Side-chain replacements in a nanobody against a ubiquitin-like domain

The target was a eukaryotic ubiquitin-like domain-containing protein.

Target sequence: EVEYLNIRTVTQHGSEIFFKLKITTPFQKLMHAYCSRQGVSLSAVRFIFDGTDINETQTPAQLDMEDGDVIHVEVRQ

Starting nanobody, numbered sequentially along the chain: EVQLVESGGGVVQPGGSLRLSCAASGFTFSRSYMYWYRQAAGIERELIASISTSGTTLYVDSVKGRFTISRDNSENTMYLQMNSLRAEDTGLYYCASDDISYSGRTIAILEYWGQGTLVTVSS

The two are predicted to dock like this:
Amino acid sequence: EVEYLNIRTVTQHGSEIFFKLKITTPFQKLMHAYCSRQGVSLSAVRFIFDGTDINETQTPAQLDMEDGDVIHVEVRQ
Amino acid sequence: EVQLVESGGGVVQPGGSLRLSCAASGFTFSRSYMYWYRQAAGIERELIASISTSGTTLYVDSVKGRFTISRDNSENTMYLQMNSLRAEDTGLYYCASDDISYSGRTIAILEYWGQGTLVTVSS
């Protein structure tokens, strides 16, 4: 049975949104859901894990993420 | 109960066409991203096309220009039009969906899958 992870997204200003998703879910889904909820364009933000930009096709499993890990969200430019 | 039911698979000669359907129930279809995946023997399931809630499409390079994903929200049905089929397109085709649930500051992305419909391209 595939596991769900709880991942925290944290902005430059300290705001948090939590995601529950399977370890095999492409980050495209998280990124689009985040942007839809926040009313921003995907092109306006960066998603960063361990200091590296996340690619839309990557999964939490590929990045070896664990429950409670943090993705930083930054405004581009 | 969420159900995704694929249909339209079959045997076709190279260069032929097939149209796959995915009938959805048990969730809000119009608010869900929809996906087609395929799985050839001995290979992991691969995403081949997606369509957003607004109708924006994405295709992998191997099917771009030959396959067209579409959706009909009034019929809760997604389609995949497959043209110029090749032997390497042979495989089990799955539709998939996510449903996005909001609870406070939490977004849950829940995945749903169909059972698959078989496409065989052979002469």

All structures and binding effects described here were computed, and none were measured.

The first design made the replacement Ile109Pro in the binder's third binding loop, CDR3. The starting nanobody could not be placed reliably on the target, so the contacts of Ile109 were unknown. The variant was predicted to bind worse. Its placement was also uncertain, leaving no contacts to explain the result, and the starting sequence remained the baseline.

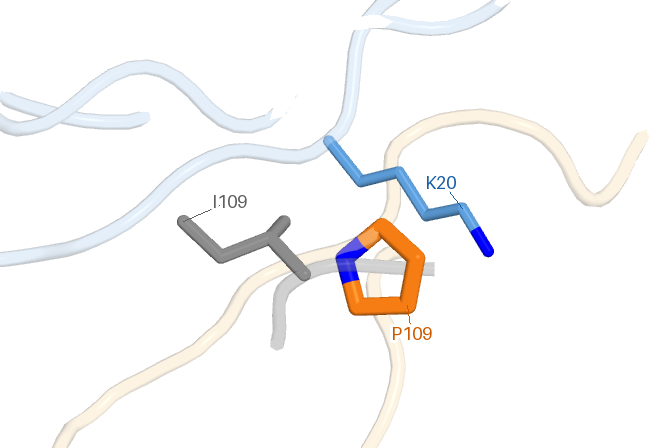
Ile109Pro near target Lys20, with the old binder laid onto the new pose, the old side chain in gray, the new one in orange and the target in blue. Only one of the repeated predictions is pictured each time, with dashes for its possible hydrogen bonds; only those that persist from model to model count as bonds in the text.

The second design tried Tyr33Pro in CDR1, where the tyrosine likewise had no known partners. The modelled interaction got stronger, and this design became the baseline. The nanobody now had a defined pose, although its Pro33 made no lasting contact with the target. Proline restricts the backbone, so it may have helped indirectly by shaping the loop in this sequence.

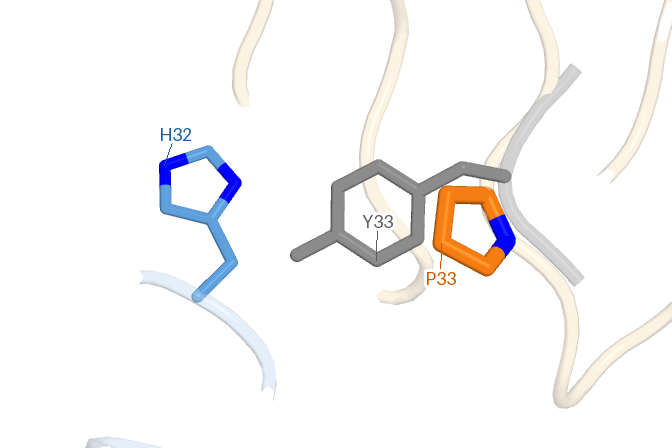
Tyr33Pro, shown with target His32.

Next came Tyr102Arg in CDR3, replacing a ring that rested against target Arg37. This design was predicted to bind worse. It had no dependable pose, but a plausible reason was that it brought a positive charge close to an already positive target side chain.

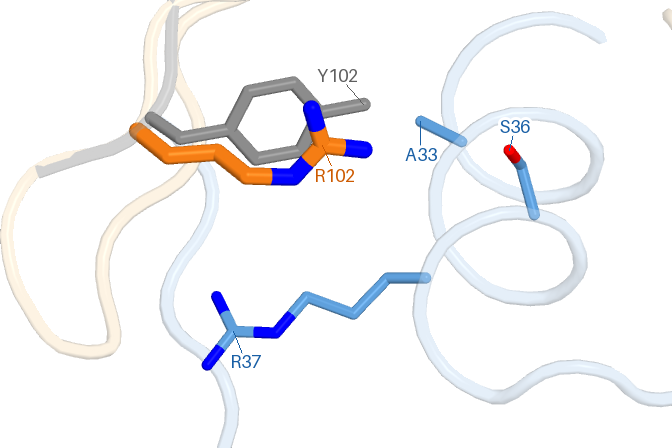
Tyr102Arg, shown with target Ala33, Ser36 and Arg37.

The fourth design combined Ala96Asp/Tyr102Asp/Glu111Asp, all in CDR3. Ala96 had no consistent partner, Tyr102 lay against target Arg37, and Glu111 leaned on target Lys22 while forming salt bridges with it and target Lys29. The modelled interaction got far stronger, and all three replacements joined Pro33 in the baseline.

The pose shifted. Binder Asp96 now lay against target Lys29 and formed a salt bridge with it, Asp102 had no stable contact, and Asp111 hydrogen-bonded to target Tyr4 while staying against target Lys22. CDR1 engaged the target helix, with the Arg31 backbone and Pro33 meeting target Arg37, and Tyr35 meeting target Ser36. Binder Asp98 gave up target Lys29 and paired with target Arg37, while binder Gly104 and Ile107 lost contacts with target Arg37 and Ala33, respectively. Added negative charge probably suited this basic surface, but this design alone could not divide the credit.

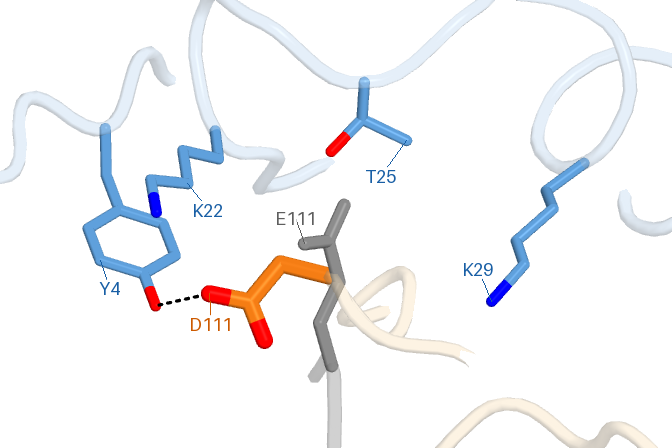
Glu111Asp, shown with target Tyr4, Lys22, Thr25 and Lys29.

Ser32Phe/Asp96Glu/Ile107Leu followed. Ser32 only grazed target Arg37, and Asp96 paired with target Lys29. Ile107 nestled against target Ile17, Phe19 and Arg37, with its backbone hydrogen-bonded to that of target Phe18 and Lys20. The design was predicted to bind far worse and could not be positioned reliably. Two of these replacements kept the chemistry but altered reach or branching, so fit may have mattered, though the bulky Phe32 could equally have been responsible.

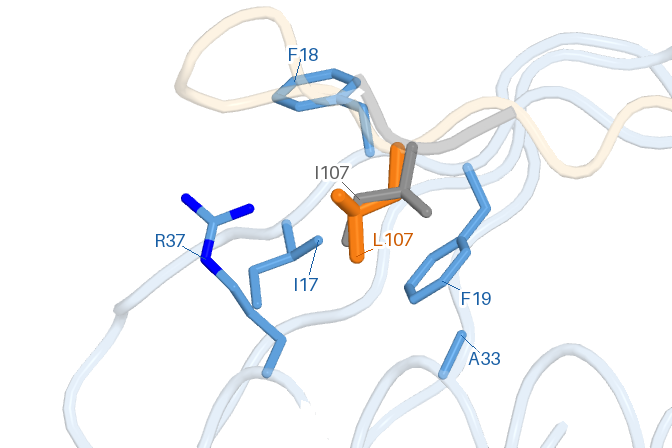
Ile107Leu, shown with target Ile17, Phe18, Phe19 and Arg37.

The sixth design made only Ile107Met, at the residue lying between the target strand's Ile17 and Phe19 and the target helix's Arg37. The modelled interaction became much weaker, with no trustworthy pose. Since methionine is also hydrophobic, greasiness alone seemed insufficient. Isoleucine branches at its beta carbon and favors an extended backbone, which may have supported pairing with the target strand.

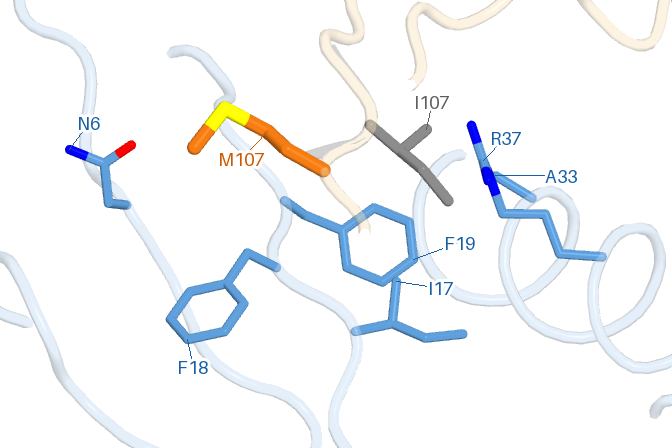
Ile107Met, shown with target Ile17, Phe19, Ala33 and Arg37.

In Ile107Tyr/Ile109Asp/Asp111Trp, position 107 changed along with two neighbors. Ile109 sat among target Phe19, Leu21, Lys29 and Leu30 and bonded to the backbone of target Lys20, while Asp111 touched target Tyr4 and Lys22. Predicted binding was far worse, and no clear pose emerged. Burying a charge in the largely hydrophobic site of Ile109 was a likely cost, but it could not be separated from the two added rings.

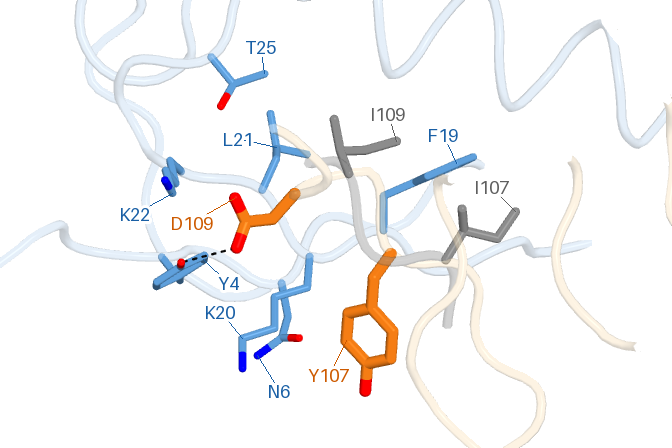
Ile109Asp and Ile107Tyr, shown with target Phe19, Lys20, Leu21 and Lys22.

Asp111Phe was then tried alone, replacing the side chain that hydrogen-bonded to target Tyr4 and lay beside target Lys22. This design was predicted to bind much worse, and its position on the target was unresolved. Phenylalanine is larger and offers neither the hydrogen bond nor the negative charge, so it probably matched this polar patch poorly.

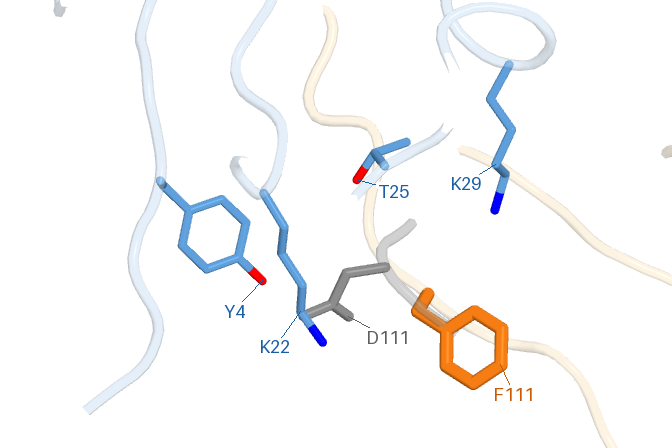
Asp111Phe, shown with target Tyr4, Lys22, Thr25 and Lys29.

The ninth design, Asp96Ala, restored the original residue where the baseline had a salt bridge to target Lys29. The modelled interaction got far weaker, and the defined pose disappeared. This isolated one part of the fourth design: Asp102 and Asp111 were not enough without Asp96. Its pairing with the lysine probably anchored the arrangement.

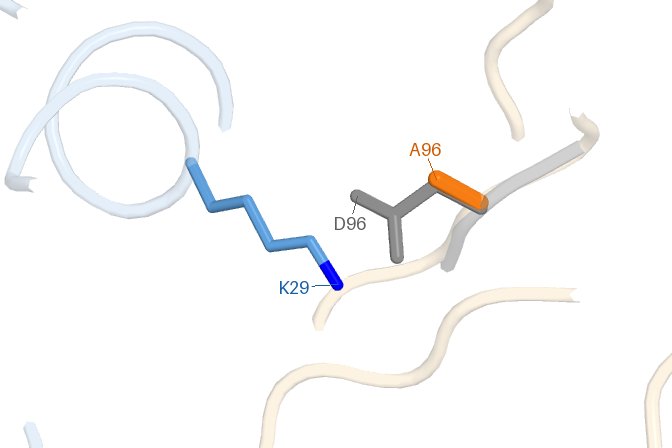
Asp96Ala with target Lys29, the variant laid onto the earlier design's pose.

Pro33Lys/Ile100Glu/Asp111Leu changed two residues that rested on target Arg37, Pro33 and Ile100, together with the partner of target Tyr4. The result was far worse predicted binding, without a reliable placement. Leu111 removed the carboxylate just as phenylalanine had, and Lys33 may have been repelled by target Arg37, but no replacement could be singled out.

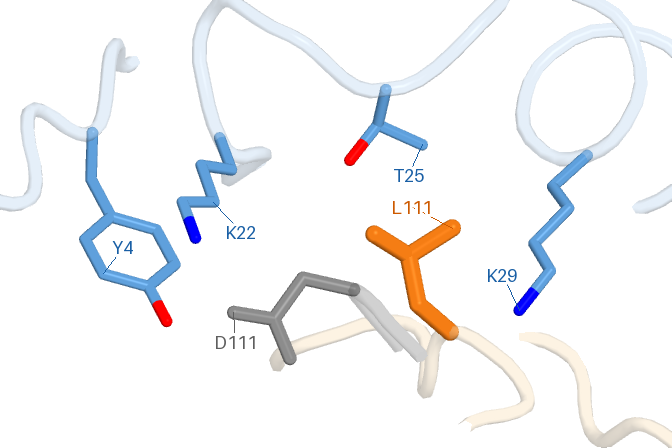
Asp111Leu with target Tyr4, Lys22 and Lys29, the variant laid onto the earlier design's pose.

The eleventh design, Pro33Trp/Asp98Glu/Asp99Trp, altered the surroundings of target Arg37, which binder Pro33 pressed against, Asp98 held in a salt bridge and Asp99 just brushed. It was predicted to bind worse. Trp33 contacted target Ser36 and Arg37, Glu98 kept the salt bridge, and Trp99 found no lasting partner. Binder Arg31 and Ile100 lost hold of target Arg37, and binder Tyr35 moved from target Ser36 to Ala33. Binder Ser50 and Thr106 gained contacts with target Ser36 and Lys20, respectively, but these apparently did not repay the cost of fitting in larger side chains.

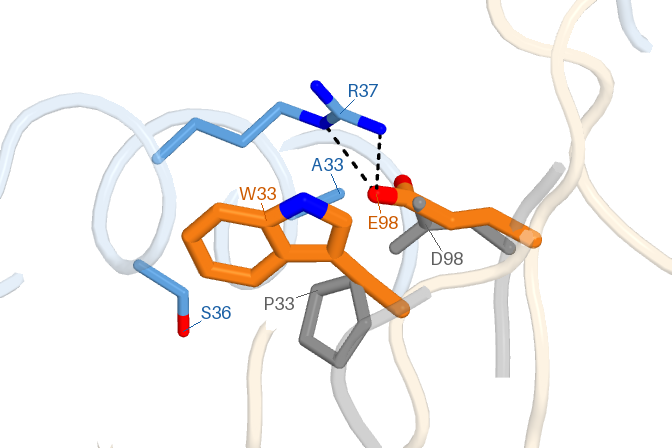
Pro33Trp and Asp98Glu, shown with target Ala33, Ser36 and Arg37.

Pro33Glu/Asp99Trp/Ile107Val again changed two neighbors of target Arg37, along with the isoleucine lying on target Ile17, Phe19 and Arg37. Predicted binding was about the same, and the baseline was kept. Glu33 hydrogen-bonded to target Ser36 and stayed against target Arg37, which Trp99 only skimmed and binder Arg31 released. Val107 no longer reached target Ile17 but kept the other contacts, including the backbone pairing. Valine is also beta-branched, which may explain its tolerance, although the other replacements could have offset a loss.

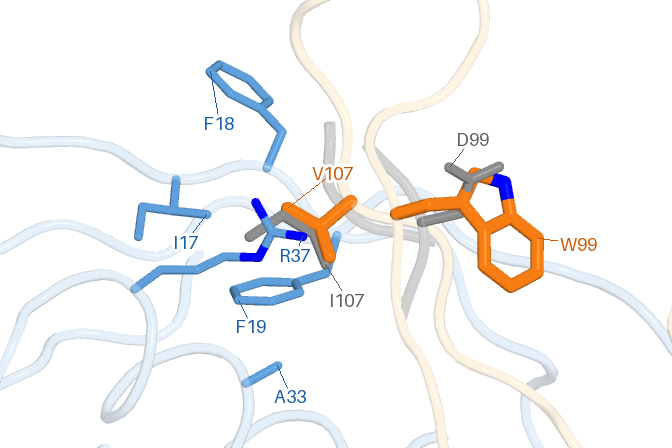
Ile107Val and Asp99Trp, shown with target Ile17, Phe18, Phe19 and Arg37.

The thirteenth design, Pro33Tyr, put the starting residue back in place of the proline touching target Arg37. The modelled interaction was essentially unchanged, and Pro33 stayed in the baseline. Tyr33 lay against target Ser36 and Arg37, and the surrounding contacts rearranged as they had in the design with Trp33. Proline's early advantage therefore seemed to depend on context, fading once the CDR3 aspartates were present.

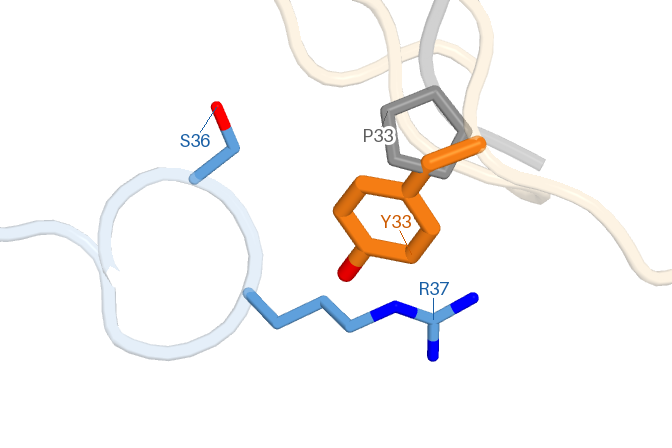
Pro33Tyr, shown with target Ser36 and Arg37.

Ile107Tyr was next made by itself, at the contact with target Ile17, Phe19 and Arg37. It was predicted to bind far worse. Tyr107 nevertheless retained those contacts and the backbone pairing, and added a hydrogen bond to target Arg37. Elsewhere, binder Asp98 lost its salt bridge to that arginine, and binder Asp111 its bond to target Tyr4. The large ring may have fitted only by disturbing the rest of the loop.

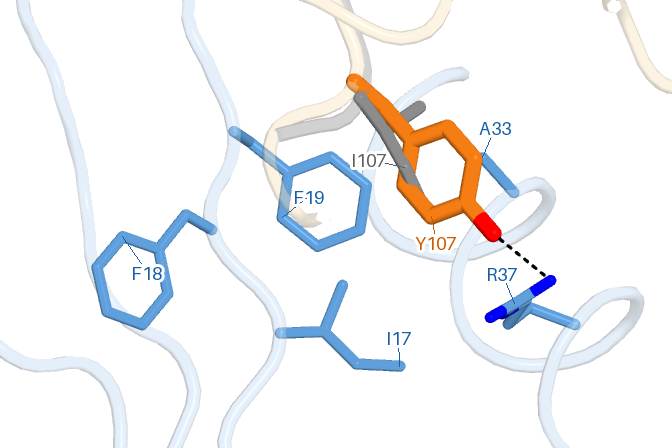
Ile107Tyr, shown with target Ile17, Phe18, Phe19 and Arg37.

The fifteenth design was Ser32Asp/Tyr35Phe/Asp111Phe. Ser32 lightly touched target Arg37, Tyr35 rested on target Ser36, and Asp111 met target Tyr4 and Lys22. The modelled interaction weakened greatly, and no pose could be trusted. Asp111Phe had done the same alone, so little could be learned about the two CDR1 replacements.

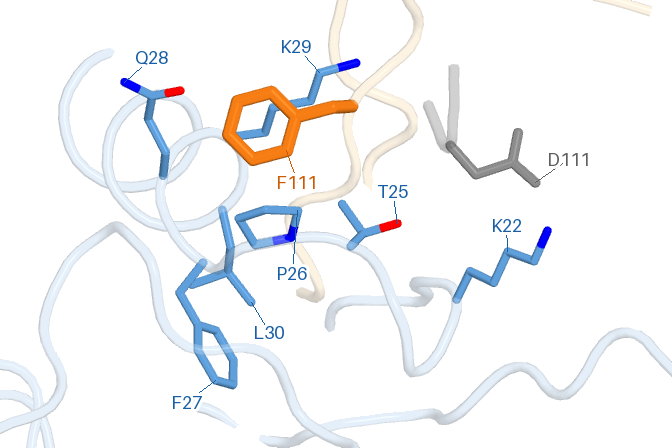
Asp111Phe with target Lys22, Thr25 and Lys29, the variant laid onto the earlier design's pose.

Thr56Ser/Leu110Arg/Asp111Glu replaced a CDR2 threonine with no regular target contact, a leucine whose backbone hydrogen-bonded to target Lys29, and the aspartate bonded to target Tyr4. This design was predicted to bind much worse. The pose shifted, Ser56 and Arg110 had no stable partners, and Glu111 reached target Thr25 and Lys29. Binder Tyr35 and Asp98 also turned to that lysine, while CDR1 lost contacts with target Ser36 and Arg37. Keeping the negative charge at 111 did not preserve the arrangement, perhaps because of the longer side chain or the arginine next to it.

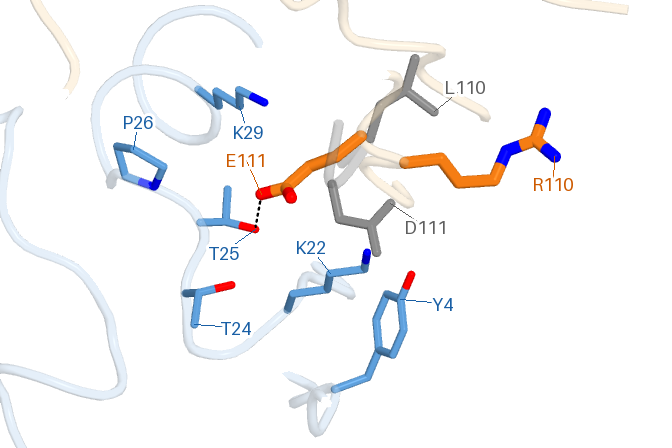
Asp111Glu and Leu110Arg, shown with target Tyr4, Lys22, Thr25 and Lys29.

The seventeenth design combined Tyr35Gln/Ala108Asp/Ile109Asp. Tyr35 lay on target Ser36, Ala108 just reached target Lys20, and Ile109 occupied the site lined by target Phe19, Leu21, Lys29 and Leu30. Predicted binding was far worse, and the nanobody had no settled position. As in the earlier design with Asp109, a charge in this mostly nonpolar site was a likely cause, though it was never tested alone.

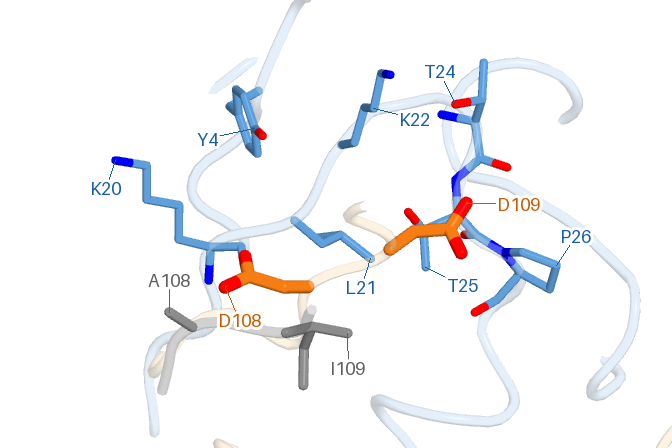
Ile109Asp and Ala108Asp with target Lys20, Leu21 and Lys22, the variant laid onto the earlier design's pose.

In Asp96Ala/Arg105Asn/Leu110Arg, the old Asp96 and Leu110 both engaged target Lys29, and Arg105 paired through its backbone with target Phe18. The modelled interaction got far weaker. Asn105 kept that pairing and also lay against the phenylalanine, but Ala96 had no persistent contact and Arg110 merely grazed target Tyr4. CDR1 again lost contacts with the target helix, while binder Gly104 and Asp111 gained bonds to target Arg37 and Thr25, respectively. Losing Asp96 could have been enough to explain the outcome.

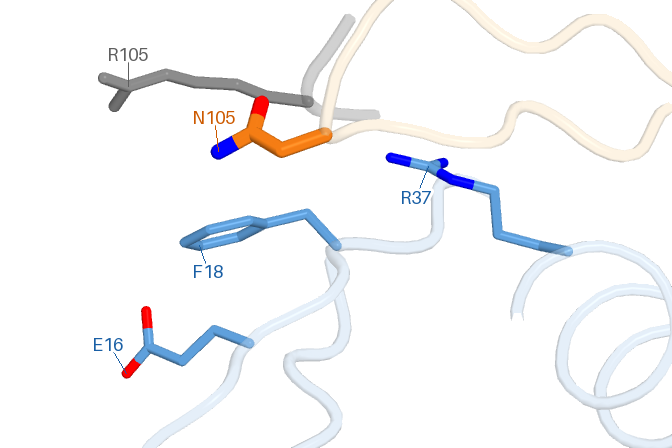
Arg105Asn, shown with target Glu16, Phe18 and Arg37.

Pro33Ala/Arg105Asn/Leu110His changed the proline resting on target Arg37 and the two residues whose backbones bonded to target Phe18 and Lys29. This design was predicted to bind far worse. Ala33 and Asn105 only brushed target Ser36 and Phe18, respectively, while His110 kept its backbone bond. Binder Tyr37 gained a hydrogen bond to target His32, but Asp96 no longer lay closely against target Lys29, and Asp111 lost its bond to target Tyr4. Disturbing these two binder aspartates may have caused the decline, although no one replacement could be blamed.

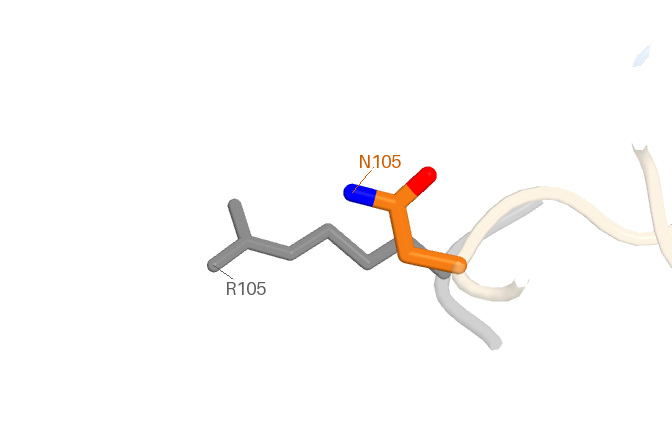
Arg105Asn, with no target residue near enough to be drawn.

The best design overall was the fourth, carrying Tyr33Pro/Ala96Asp/Tyr102Asp/Glu111Asp. It was predicted to bind far better than the starting nanobody, with a confidently modelled interface.

Final sequence: EVQLVESGGGVVQPGGSLRLSCAASGFTFSRSPMYWYRQAAGIERELIASISTSGTTLYVDSVKGRFTISRDNSENTMYLQMNSLRAEDTGLYYCDSDDISDSGRTIAILDYWGQGTLVTVSS

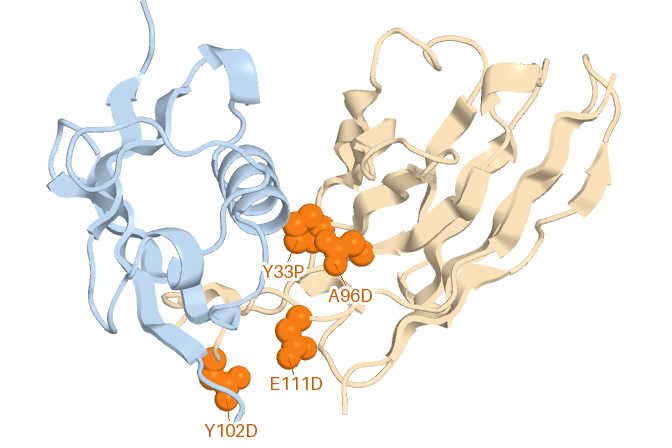
The whole final complex, with the target in pale blue, the binder in pale orange and the side chains that differ from the start as orange spheres.

Against this target, the predictions favored a CDR3 that paired its backbone with the target strand at Phe18 and Lys20 and laid hydrophobic side chains between that strand and the helix. Binder position 107 appeared to need a compact, beta-branched residue: isoleucine, or possibly valine, rather than methionine or tyrosine. Isoleucine was also preferred at 109, where designs with proline or aspartate fared worse.

Around this core, the predictions favored well-placed acids on the binder: Asp96 for target Lys29, Asp111 for target Tyr4 and Lys22, and, on less direct evidence, Asp98 for target Arg37. Binder position 33 accepted proline or tyrosine, and framework contacts with target Gln28, Lys29 and His32 completed the interface but were never varied. The predictions argued against removing the acid at 96 or placing a large hydrophobic residue at 111, and more tentatively against lengthening either aspartate, replacing binder Leu110 or adding positive charge near target Arg37.